User: Which surface of holo-[acyl-carrier-protein] synthase from Actinomycetes does this 75-residue minibinder cover?

Target: MTRLGVDVLGVDELSALLNRPWFRRFVYAEEEIATAADFGPTRAQEFLAGRFAGKEAVIKVLRLGVRAGVTPAQIAILRDPDGFPSVRLRGGAALRAAQLNIGAVHLSLAHKGNLVVAVAVATDAAEL

Starting binder: MEEFSPREVFLLLDELIKKYEEAKKENPEKAKKIQEVLEKVIFKIEEMGKNPERLPELGKLGEILKKAIEEFKKQ

A model of the two together, with the target as the first chain:
């Protein structure tokens, strides 16, 4: 069974929070923070807003809501060798995916003007 | 019964921080009141980061933030 999650976020909707170290540590994986550190302020804001929207789309796929032991940082949105988003689930998020029999989560991010659109698709793990 | 999602809480927090920054320029007494709410909320979120088992409490902050935004909407 295929599961789908969508999120839309204005690039500037988190502008007061994105620069705060506590917020970054709470929401983002270390790899995401490191990638943003290589960018200038405008590009970093776009990147981090996009990753936030991506995490929200994945959260919907995982039917997580607010759940003890699961943080947005556990949904790491890395880059594959071609530069496209690659989702890696860790800790409580990975356990939730296993509970739902999810084999893989795929993510696409797009910018439309001031908006970021994130689409996450999960497929079930193969049964033997 | 509907609780606030993490997304909703963070968007409300971002809005209240922007109201604080505006108030700093024009109304120091209002800014101080907003700052007190922000400090309490941010402290609780930082505690949840240290102890993720408390993350369900995050949704409870949404009502606090929503009420603060309404209270400081006009002045």
């Amino acid at each position: 069974m295929t599961r789908l999650g969508v999120d839309v976020l204005g690039v500037d909707e988190l502008s007061a929070l994105l620069n705060r170290p506590w917020f970054r540590r709470f929401v983002y994986a270390e790899e995401e923070i490191a990638t943003a550190a290589d960018f200038g302020p405008t590009r970093a804001q776009e990147f981090l807003a996009g990753r936030f929207a991506g995490k929200e789309a994945v959260i919907k796929v995982l039917r997580l809501g607010v759940r003890a032991g699961v943080t947005p940082a556990q949904i790491a949105i890395l880059r594959d060798p071609d530069g496209f988003p690659s989702v890696r689930l860790r800790g409580g998020a990975a356990l939730r995916a296993a509970q739902l029999n999810i084999g893989a989560v795929h993510l696409s991010l797009a910018h439309k003007g001031n908006l970021v659109v994130a689409v996450a698709v999960a497929t079930d793990a193969a049964e033997l | 019964m509907e609780e606030f999602s993490p997304r909703e809480v963070f968007l409300l927090l971002d809005e209240l921080i922007k109201k604080y920054e505006e108030a700093k320029k024009e109304n120091p007494e209002k800014a101080k009141k907003i700052q007190e709410v922000l400090e309490k909320v941010i402290f609780k979120i930082e505690e949840m980061g240290k102890n993720p088992e408390r993350l369900p409490e995050l949704g409870k902050l949404g009502e606090i933030l929503k009420k603060a935004i309404e209270e400081f909407k006009k002045q």

Advisor: It covers a largely hydrophobic patch formed by target Leu14, Leu17, Trp22, Phe23, Phe26, Val27 and Phe52, bordered by acidic residues and the loop from Gly65 to Thr71. Binder helix 1 lies across the patch, helix 2 meets Trp22, and helix 3 meets the loop. All structures and binding outcomes here are computed, not measured in a lab.

Each design is compared with the reference, the best design so far. Mutations are always in the binder, and three-letter residues are the target's unless labelled otherwise.

User: Assess whether aspartate 14 to asparagine, in helix 1, damages binding.

Advisor: It does; predicted binding suffers, and no reliable pose emerges. The aspartate hydrogen-bonds to the backbone of target Ser15, Ala16 and Leu17. A carboxylate suits the exposed NH groups at the start of a helix, and a neutral amide probably caps them less well.

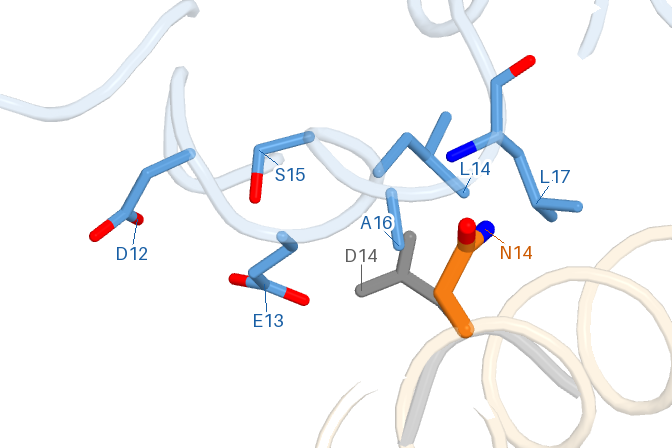
Aspartate 14 to asparagine, overlaid on the reference pose near target Ser15, Ala16 and Leu17, with the old side chain gray, the new orange and the target blue. Dashes in these pictures mark polar contacts in a single prediction; the text goes by what most predictions agree on, which may be fewer bonds.

User: How does binding shift, if at all, with arginine 7 to leucine plus proline 56 to leucine?

Advisor: It shifts downward in the prediction, leaving the pose uncertain. In helix 1, the arginine forms a salt bridge with target Asp7 and hydrogen-bonds to the Val8 backbone; leucine can do neither. The proline, in helix 3, rests on Ala68. Either mutation could be responsible.

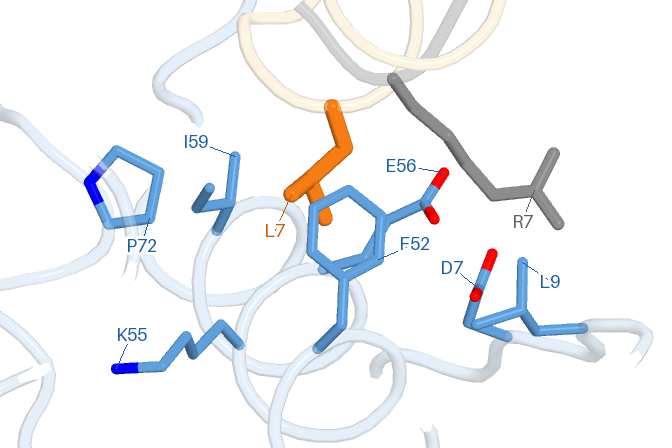
Arginine 7 to leucine, with target Asp7, Phe52 and Glu56.

User: Explain whether leucine 55 to methionine, in helix 3, gains or loses affinity.

Advisor: It gains predicted affinity and becomes the reference. Both side chains touch target Phe26, Val70 and Thr71, so perhaps flexible methionine fits the same space more comfortably. Elsewhere, binder Arg7 gains a salt bridge with Glu13, while binder Lys18 loses a hydrogen bond to Asp12.

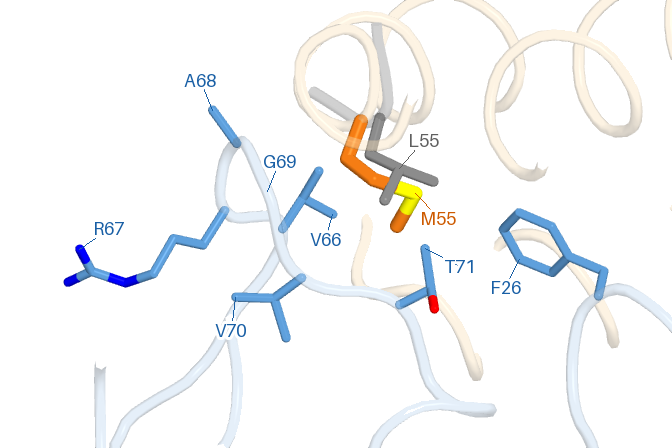
Leucine 55 to methionine, with target Phe26, Val70 and Thr71.

User: Does leucine 58 to alanine, also in helix 3, damage binding?

Advisor: It does; predicted binding suffers badly, with no dependable pose. The leucine only grazes target Val66, which hardly explains so large a loss. It may support the binder's own fold.

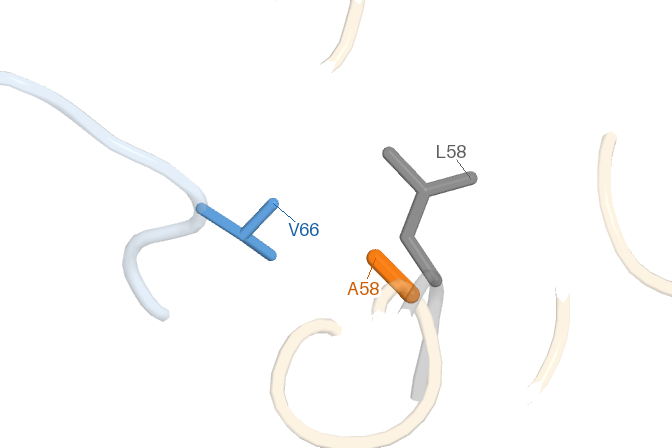
Leucine 58 to alanine, overlaid on the reference pose near target Val66.

User: How does binding shift with arginine 7 to leucine plus isoleucine 42 to phenylalanine?

Advisor: It is predicted to shift downward. Leucine touches target Phe52 but gives up the salt bridges with Asp7 and Glu13 and the hydrogen bond to Val8. In helix 2, phenylalanine lies against Trp22, as isoleucine does. Leucine may be a poor match for the acidic border, but neither mutation is isolated.

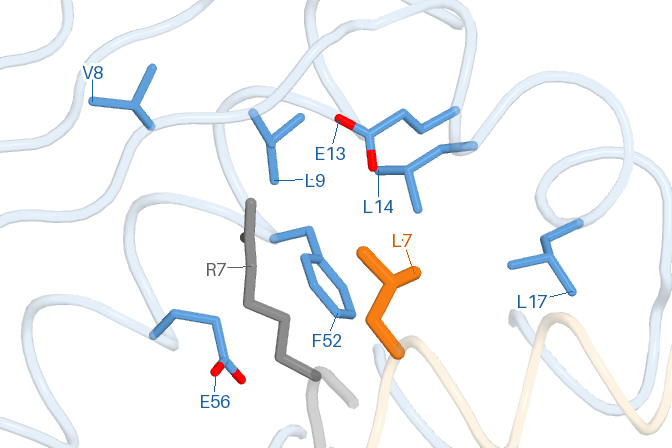
Arginine 7 to leucine, with target Glu13, Phe52 and Glu56.

User: Does phenylalanine 10 to leucine gain or lose affinity?

Advisor: It loses a great deal of predicted affinity and cannot be placed with confidence. From helix 1, the ring nestles among target Leu17, Phe23, Phe26, Val27 and Phe52. Leucine is probably too small to fill this aromatic pocket.

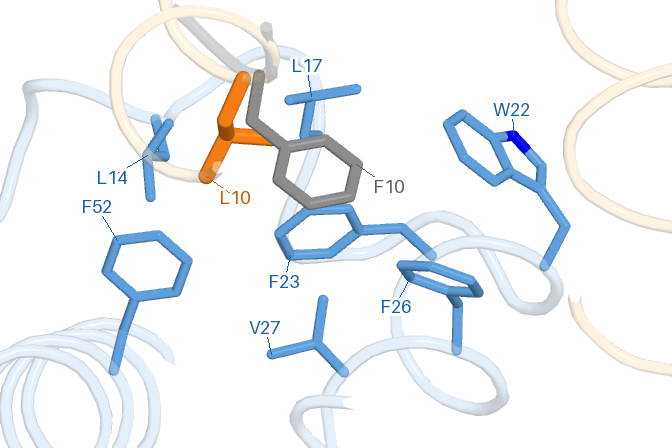
Phenylalanine 10 to leucine, overlaid on the reference pose among target Phe23, Phe26 and Phe52.

User: Assess whether proline 6 to valine, early in helix 1, damages binding.

Advisor: It doesn't; predicted binding improves, and valine joins methionine 55 in the reference. Proline sits against target Val66, whereas valine only brushes Glu56, Val66 and Pro72. Binder Phe10 now reaches Trp22, though binder Asp14 loses its hydrogen bond to Leu17. The benefit may come indirectly, from how the helix settles.

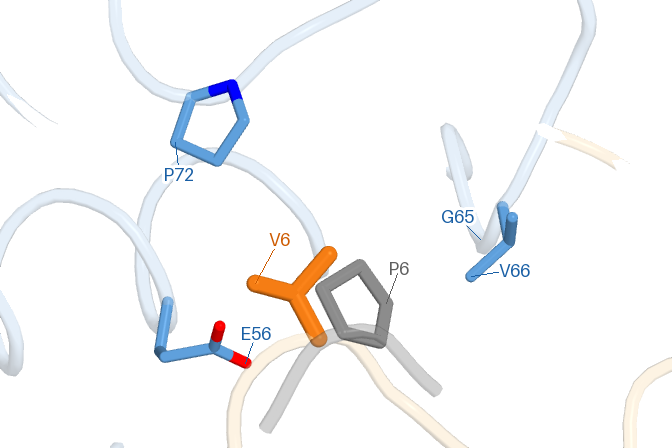
Proline 6 to valine, with target Glu56, Val66 and Pro72.

User: Which way does binding shift, if at all, with methionine 55 to leucine?

Advisor: It shifts downward in the model. Leucine keeps target Phe26 but trades Val66 and Thr71 for Gly69 and Val70, and binder Phe10 loses Trp22. Methionine is thus favored with either residue at position 6, plausibly for its longer reach.

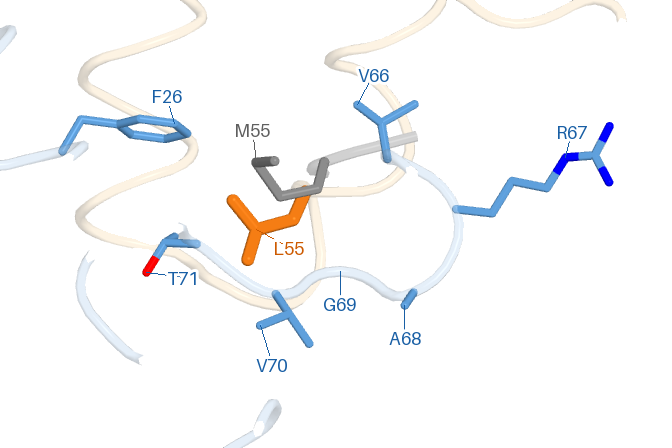
Methionine 55 to leucine, with target Phe26 and the loop from Val66 to Thr71.

User: Explain whether phenylalanine 10 to valine gains or loses affinity.

Advisor: It loses predicted affinity by a wide margin. Valine retains only target Phe23, letting go of Leu17, Trp22, Phe26 and Val27, and neighboring helix 1 residues also shed contacts. As with leucine, a smaller aliphatic group seems unable to replace the ring.

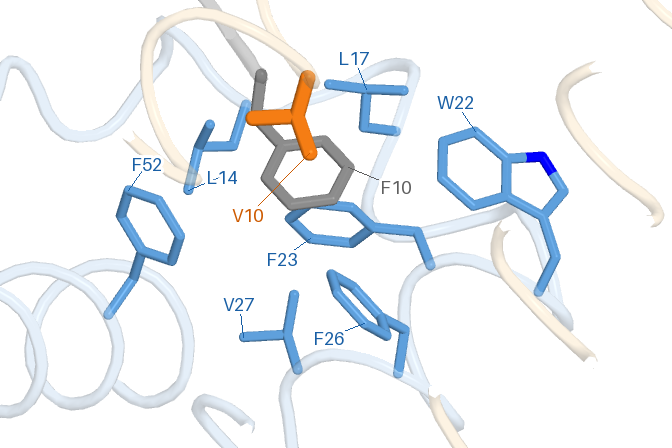
Phenylalanine 10 to valine, with target Trp22, Phe23 and Phe26.

User: Is arginine 7 to serine damaging to binding?

Advisor: It isn't; predicted binding is stable, and the reference keeps arginine. Serine loses both salt bridges and the Val8 hydrogen bond but preserves the contacts with target Phe52 and Glu56. Binder Asp14 and Lys18 each regain a hydrogen bond, which may compensate. The salt bridges look dispensable, so their loss alone is unlikely to explain the designs with leucine here.

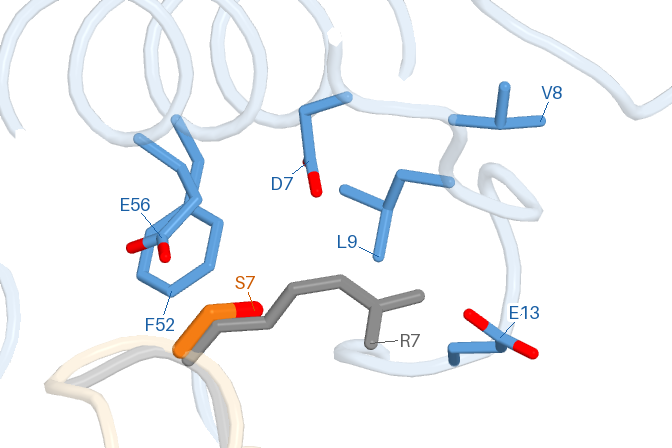
Arginine 7 to serine, with target Asp7, Glu13, Phe52 and Glu56.

User: How does binding shift with glutamate 46 to isoleucine, in helix 2?

Advisor: It doesn't shift appreciably in the prediction, and the mutation is not carried forward. Isoleucine still touches target Trp22 but lacks the glutamate's salt bridge with Arg25, suggesting that this charge pair adds little.

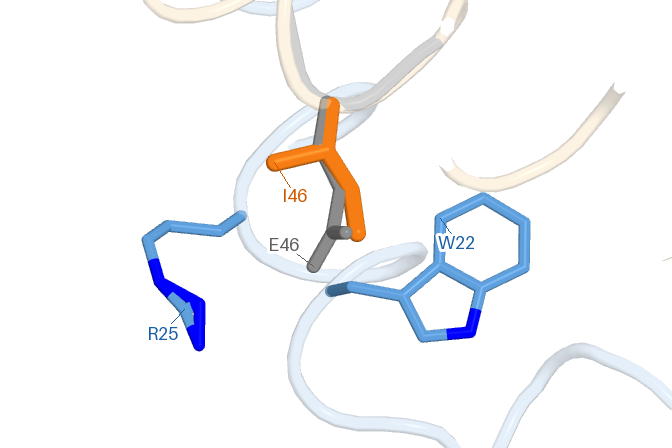
Glutamate 46 to isoleucine, with target Trp22 and Arg25.

User: Does its neighbor, isoleucine 45 to glutamine, gain or lose affinity?

Advisor: It loses predicted affinity heavily, and no trustworthy pose remains. The isoleucine presses against target Trp22 and Phe26. Burying a polar amide against those rings probably costs hydrogen bonds to water without replacing them.

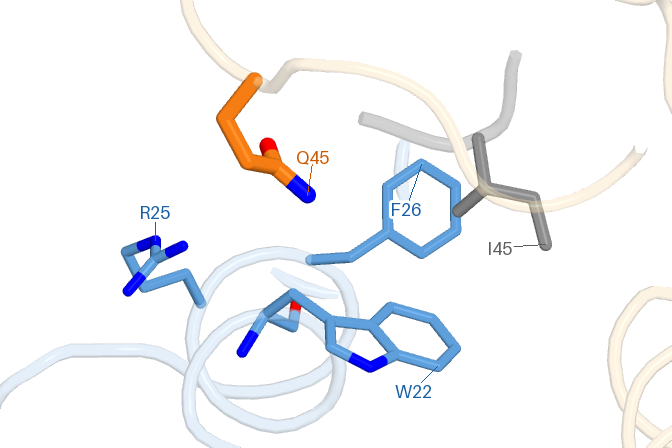
Isoleucine 45 to glutamine, overlaid on the reference pose near target Trp22 and Phe26.

User: Assess whether aspartate 14 to phenylalanine damages binding.

Advisor: It does; predicted binding suffers severely, and the placement is uncertain. A ring cannot make the aspartate's hydrogen bonds to the backbone of target Ser15 and Ala16, and it may also crowd that helix end.

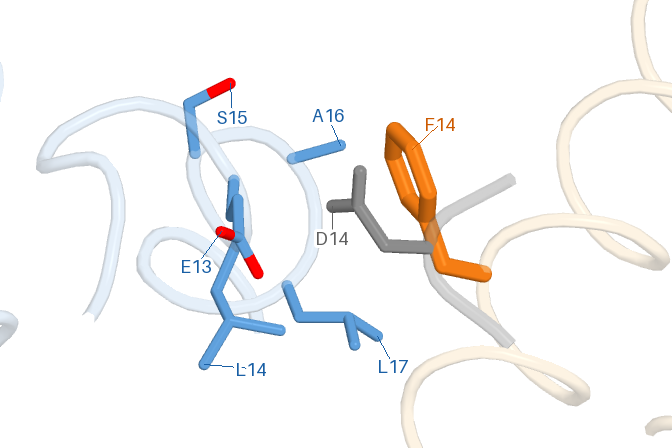
Aspartate 14 to phenylalanine, with target Ser15, Ala16 and Leu17.

User: How does binding shift, if at all, with methionine 55 to histidine?

Advisor: It shifts sharply downward in the model. Methionine touches target Phe26, Val66 and Thr71, while histidine holds no consistent contact, and helix 1 loses several too. A rigid, polar ring seems ill suited to this mostly nonpolar niche.

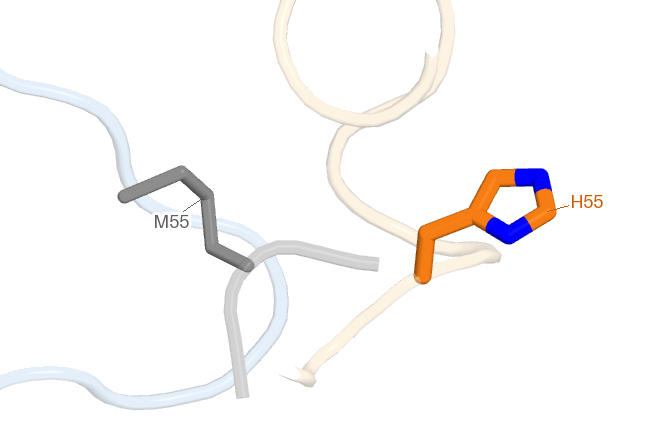
Methionine 55 to histidine, with the old binder overlaid on the new pose and no target residue near enough to draw.

User: Explain whether isoleucine 17 to phenylalanine plus proline 52 to leucine gains or loses affinity.

Advisor: It loses much of its predicted affinity and has no reliable pose. In helix 1, the isoleucine lies against target Ala16, Leu17 and Arg20. In helix 3, the proline touches Gly69 and Thr71 and shares a backbone hydrogen bond with Gly69. Added bulk could disturb either site, and the effects cannot be separated.

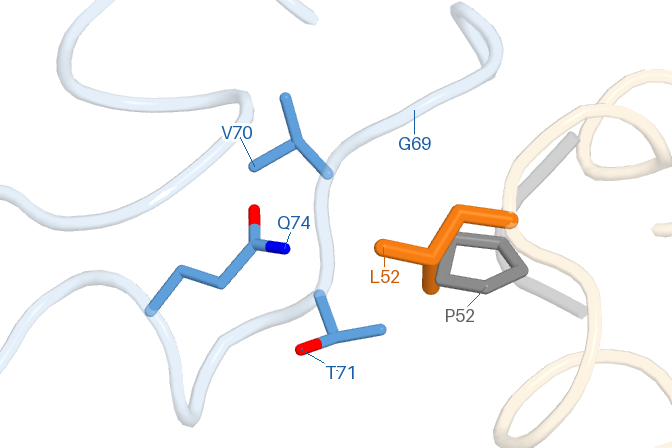
Proline 52 to leucine, with target Gly69, Val70 and Thr71.

User: Does arginine 7 to lysine plus glutamate 46 to lysine damage binding?

Advisor: It doesn't; predicted binding improves, and both mutations enter the reference. Lysine 7 keeps the salt bridge with target Asp7 and the hydrogen bond to Val8, but drops Glu13. Lysine 46 keeps Trp22 without the Arg25 salt bridge. Binder Asp14 regains its bond to Leu17, and binder Met55 adds Val70. The overall fit may be better, but neither mutation can be credited alone.

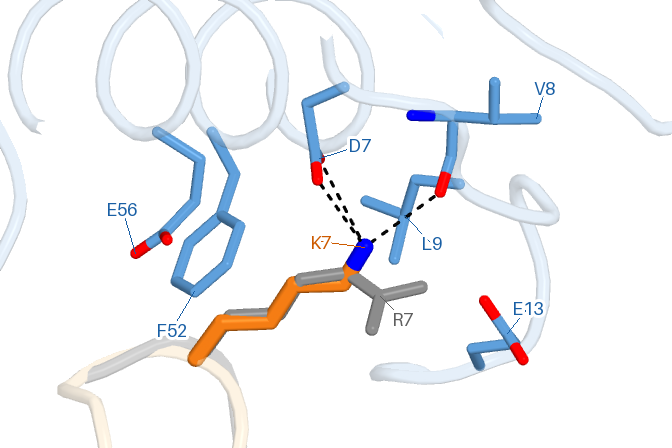
Arginine 7 to lysine, with target Asp7, Val8, Phe52 and Glu56.

User: How does binding shift with aspartate 14 to asparagine in this reference?

Advisor: It is predicted to shift steeply downward, with no dependable pose. The aspartate again bonds to the backbone of target Ser15, Ala16 and Leu17. Asparagine has nearly the same shape, so the carboxylate itself appears to matter.

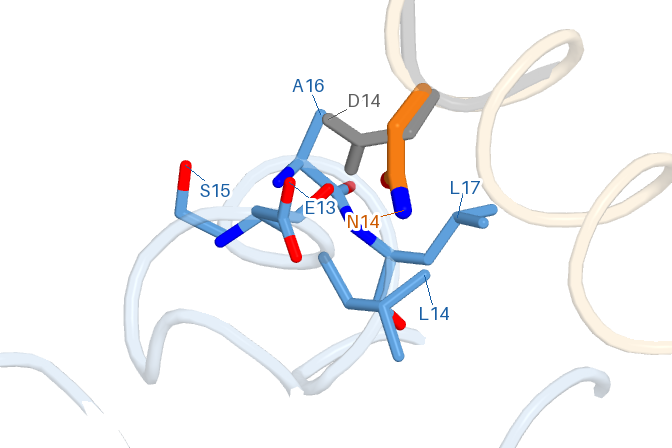
Aspartate 14 to asparagine, overlaid on the reference pose near target Ser15, Ala16 and Leu17.

User: Does phenylalanine 4 to tyrosine plus aspartate 14 to asparagine gain or lose affinity?

Advisor: It loses greatly in predicted affinity, and the pose is again unresolved. The phenylalanine, in a loop before helix 1, only skims target Val66. Asparagine alone produces a large loss, so the effect of tyrosine remains unclear.

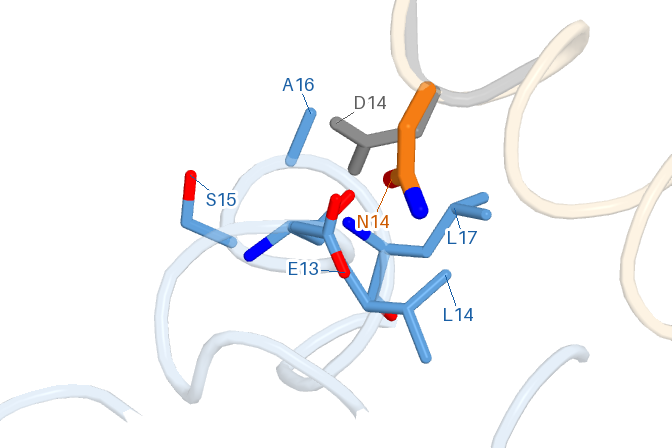
Aspartate 14 to asparagine from the double mutant, overlaid on the reference pose near target Ser15, Ala16 and Leu17.

User: Which design is best overall, and what does this target want?

Advisor: The best carries proline 6 to valine, arginine 7 to lysine, glutamate 46 to lysine and leucine 55 to methionine. Its predicted binding is far better than the starting binder's, with a confidently modelled interface.

Final binder: MEEFSVKEVFLLLDELIKKYEEAKKENPEKAKKIQEVLEKVIFKIKEMGKNPERMPELGKLGEILKKAIEEFKKQ

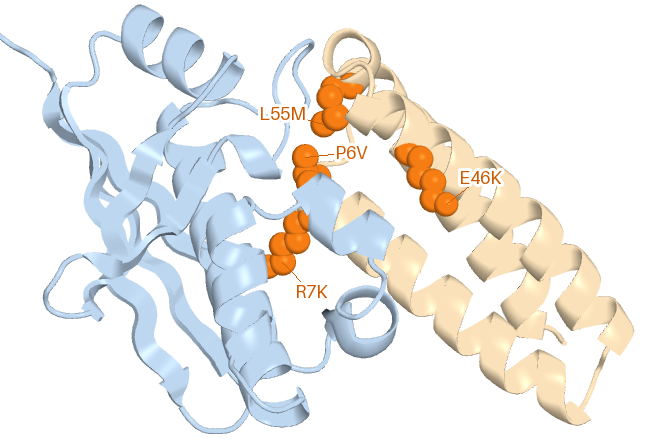
The final complex, with the target pale blue, the binder pale orange and the mutated side chains as orange spheres.

The predictions favor an interface carried by four binder positions: phenylalanine at 10 in the aromatic pocket, aspartate at 14 against the backbone of target Ser15 to Leu17, hydrophobic isoleucine at 45 on Trp22 and Phe26, and flexible methionine at 55 between Phe26 and the loop. They also favor valine at 6 and leucine at 58. Positions 7 and 46 are more tolerant, with lysines favored as a pair.

They argue against shrinking positions 10 or 58, removing the carboxylate at 14, or placing polar groups at 45 or 55. Leucine at 7 and larger residues at 17, 42, 52 and 56 deserve caution, though they appear only in paired mutations.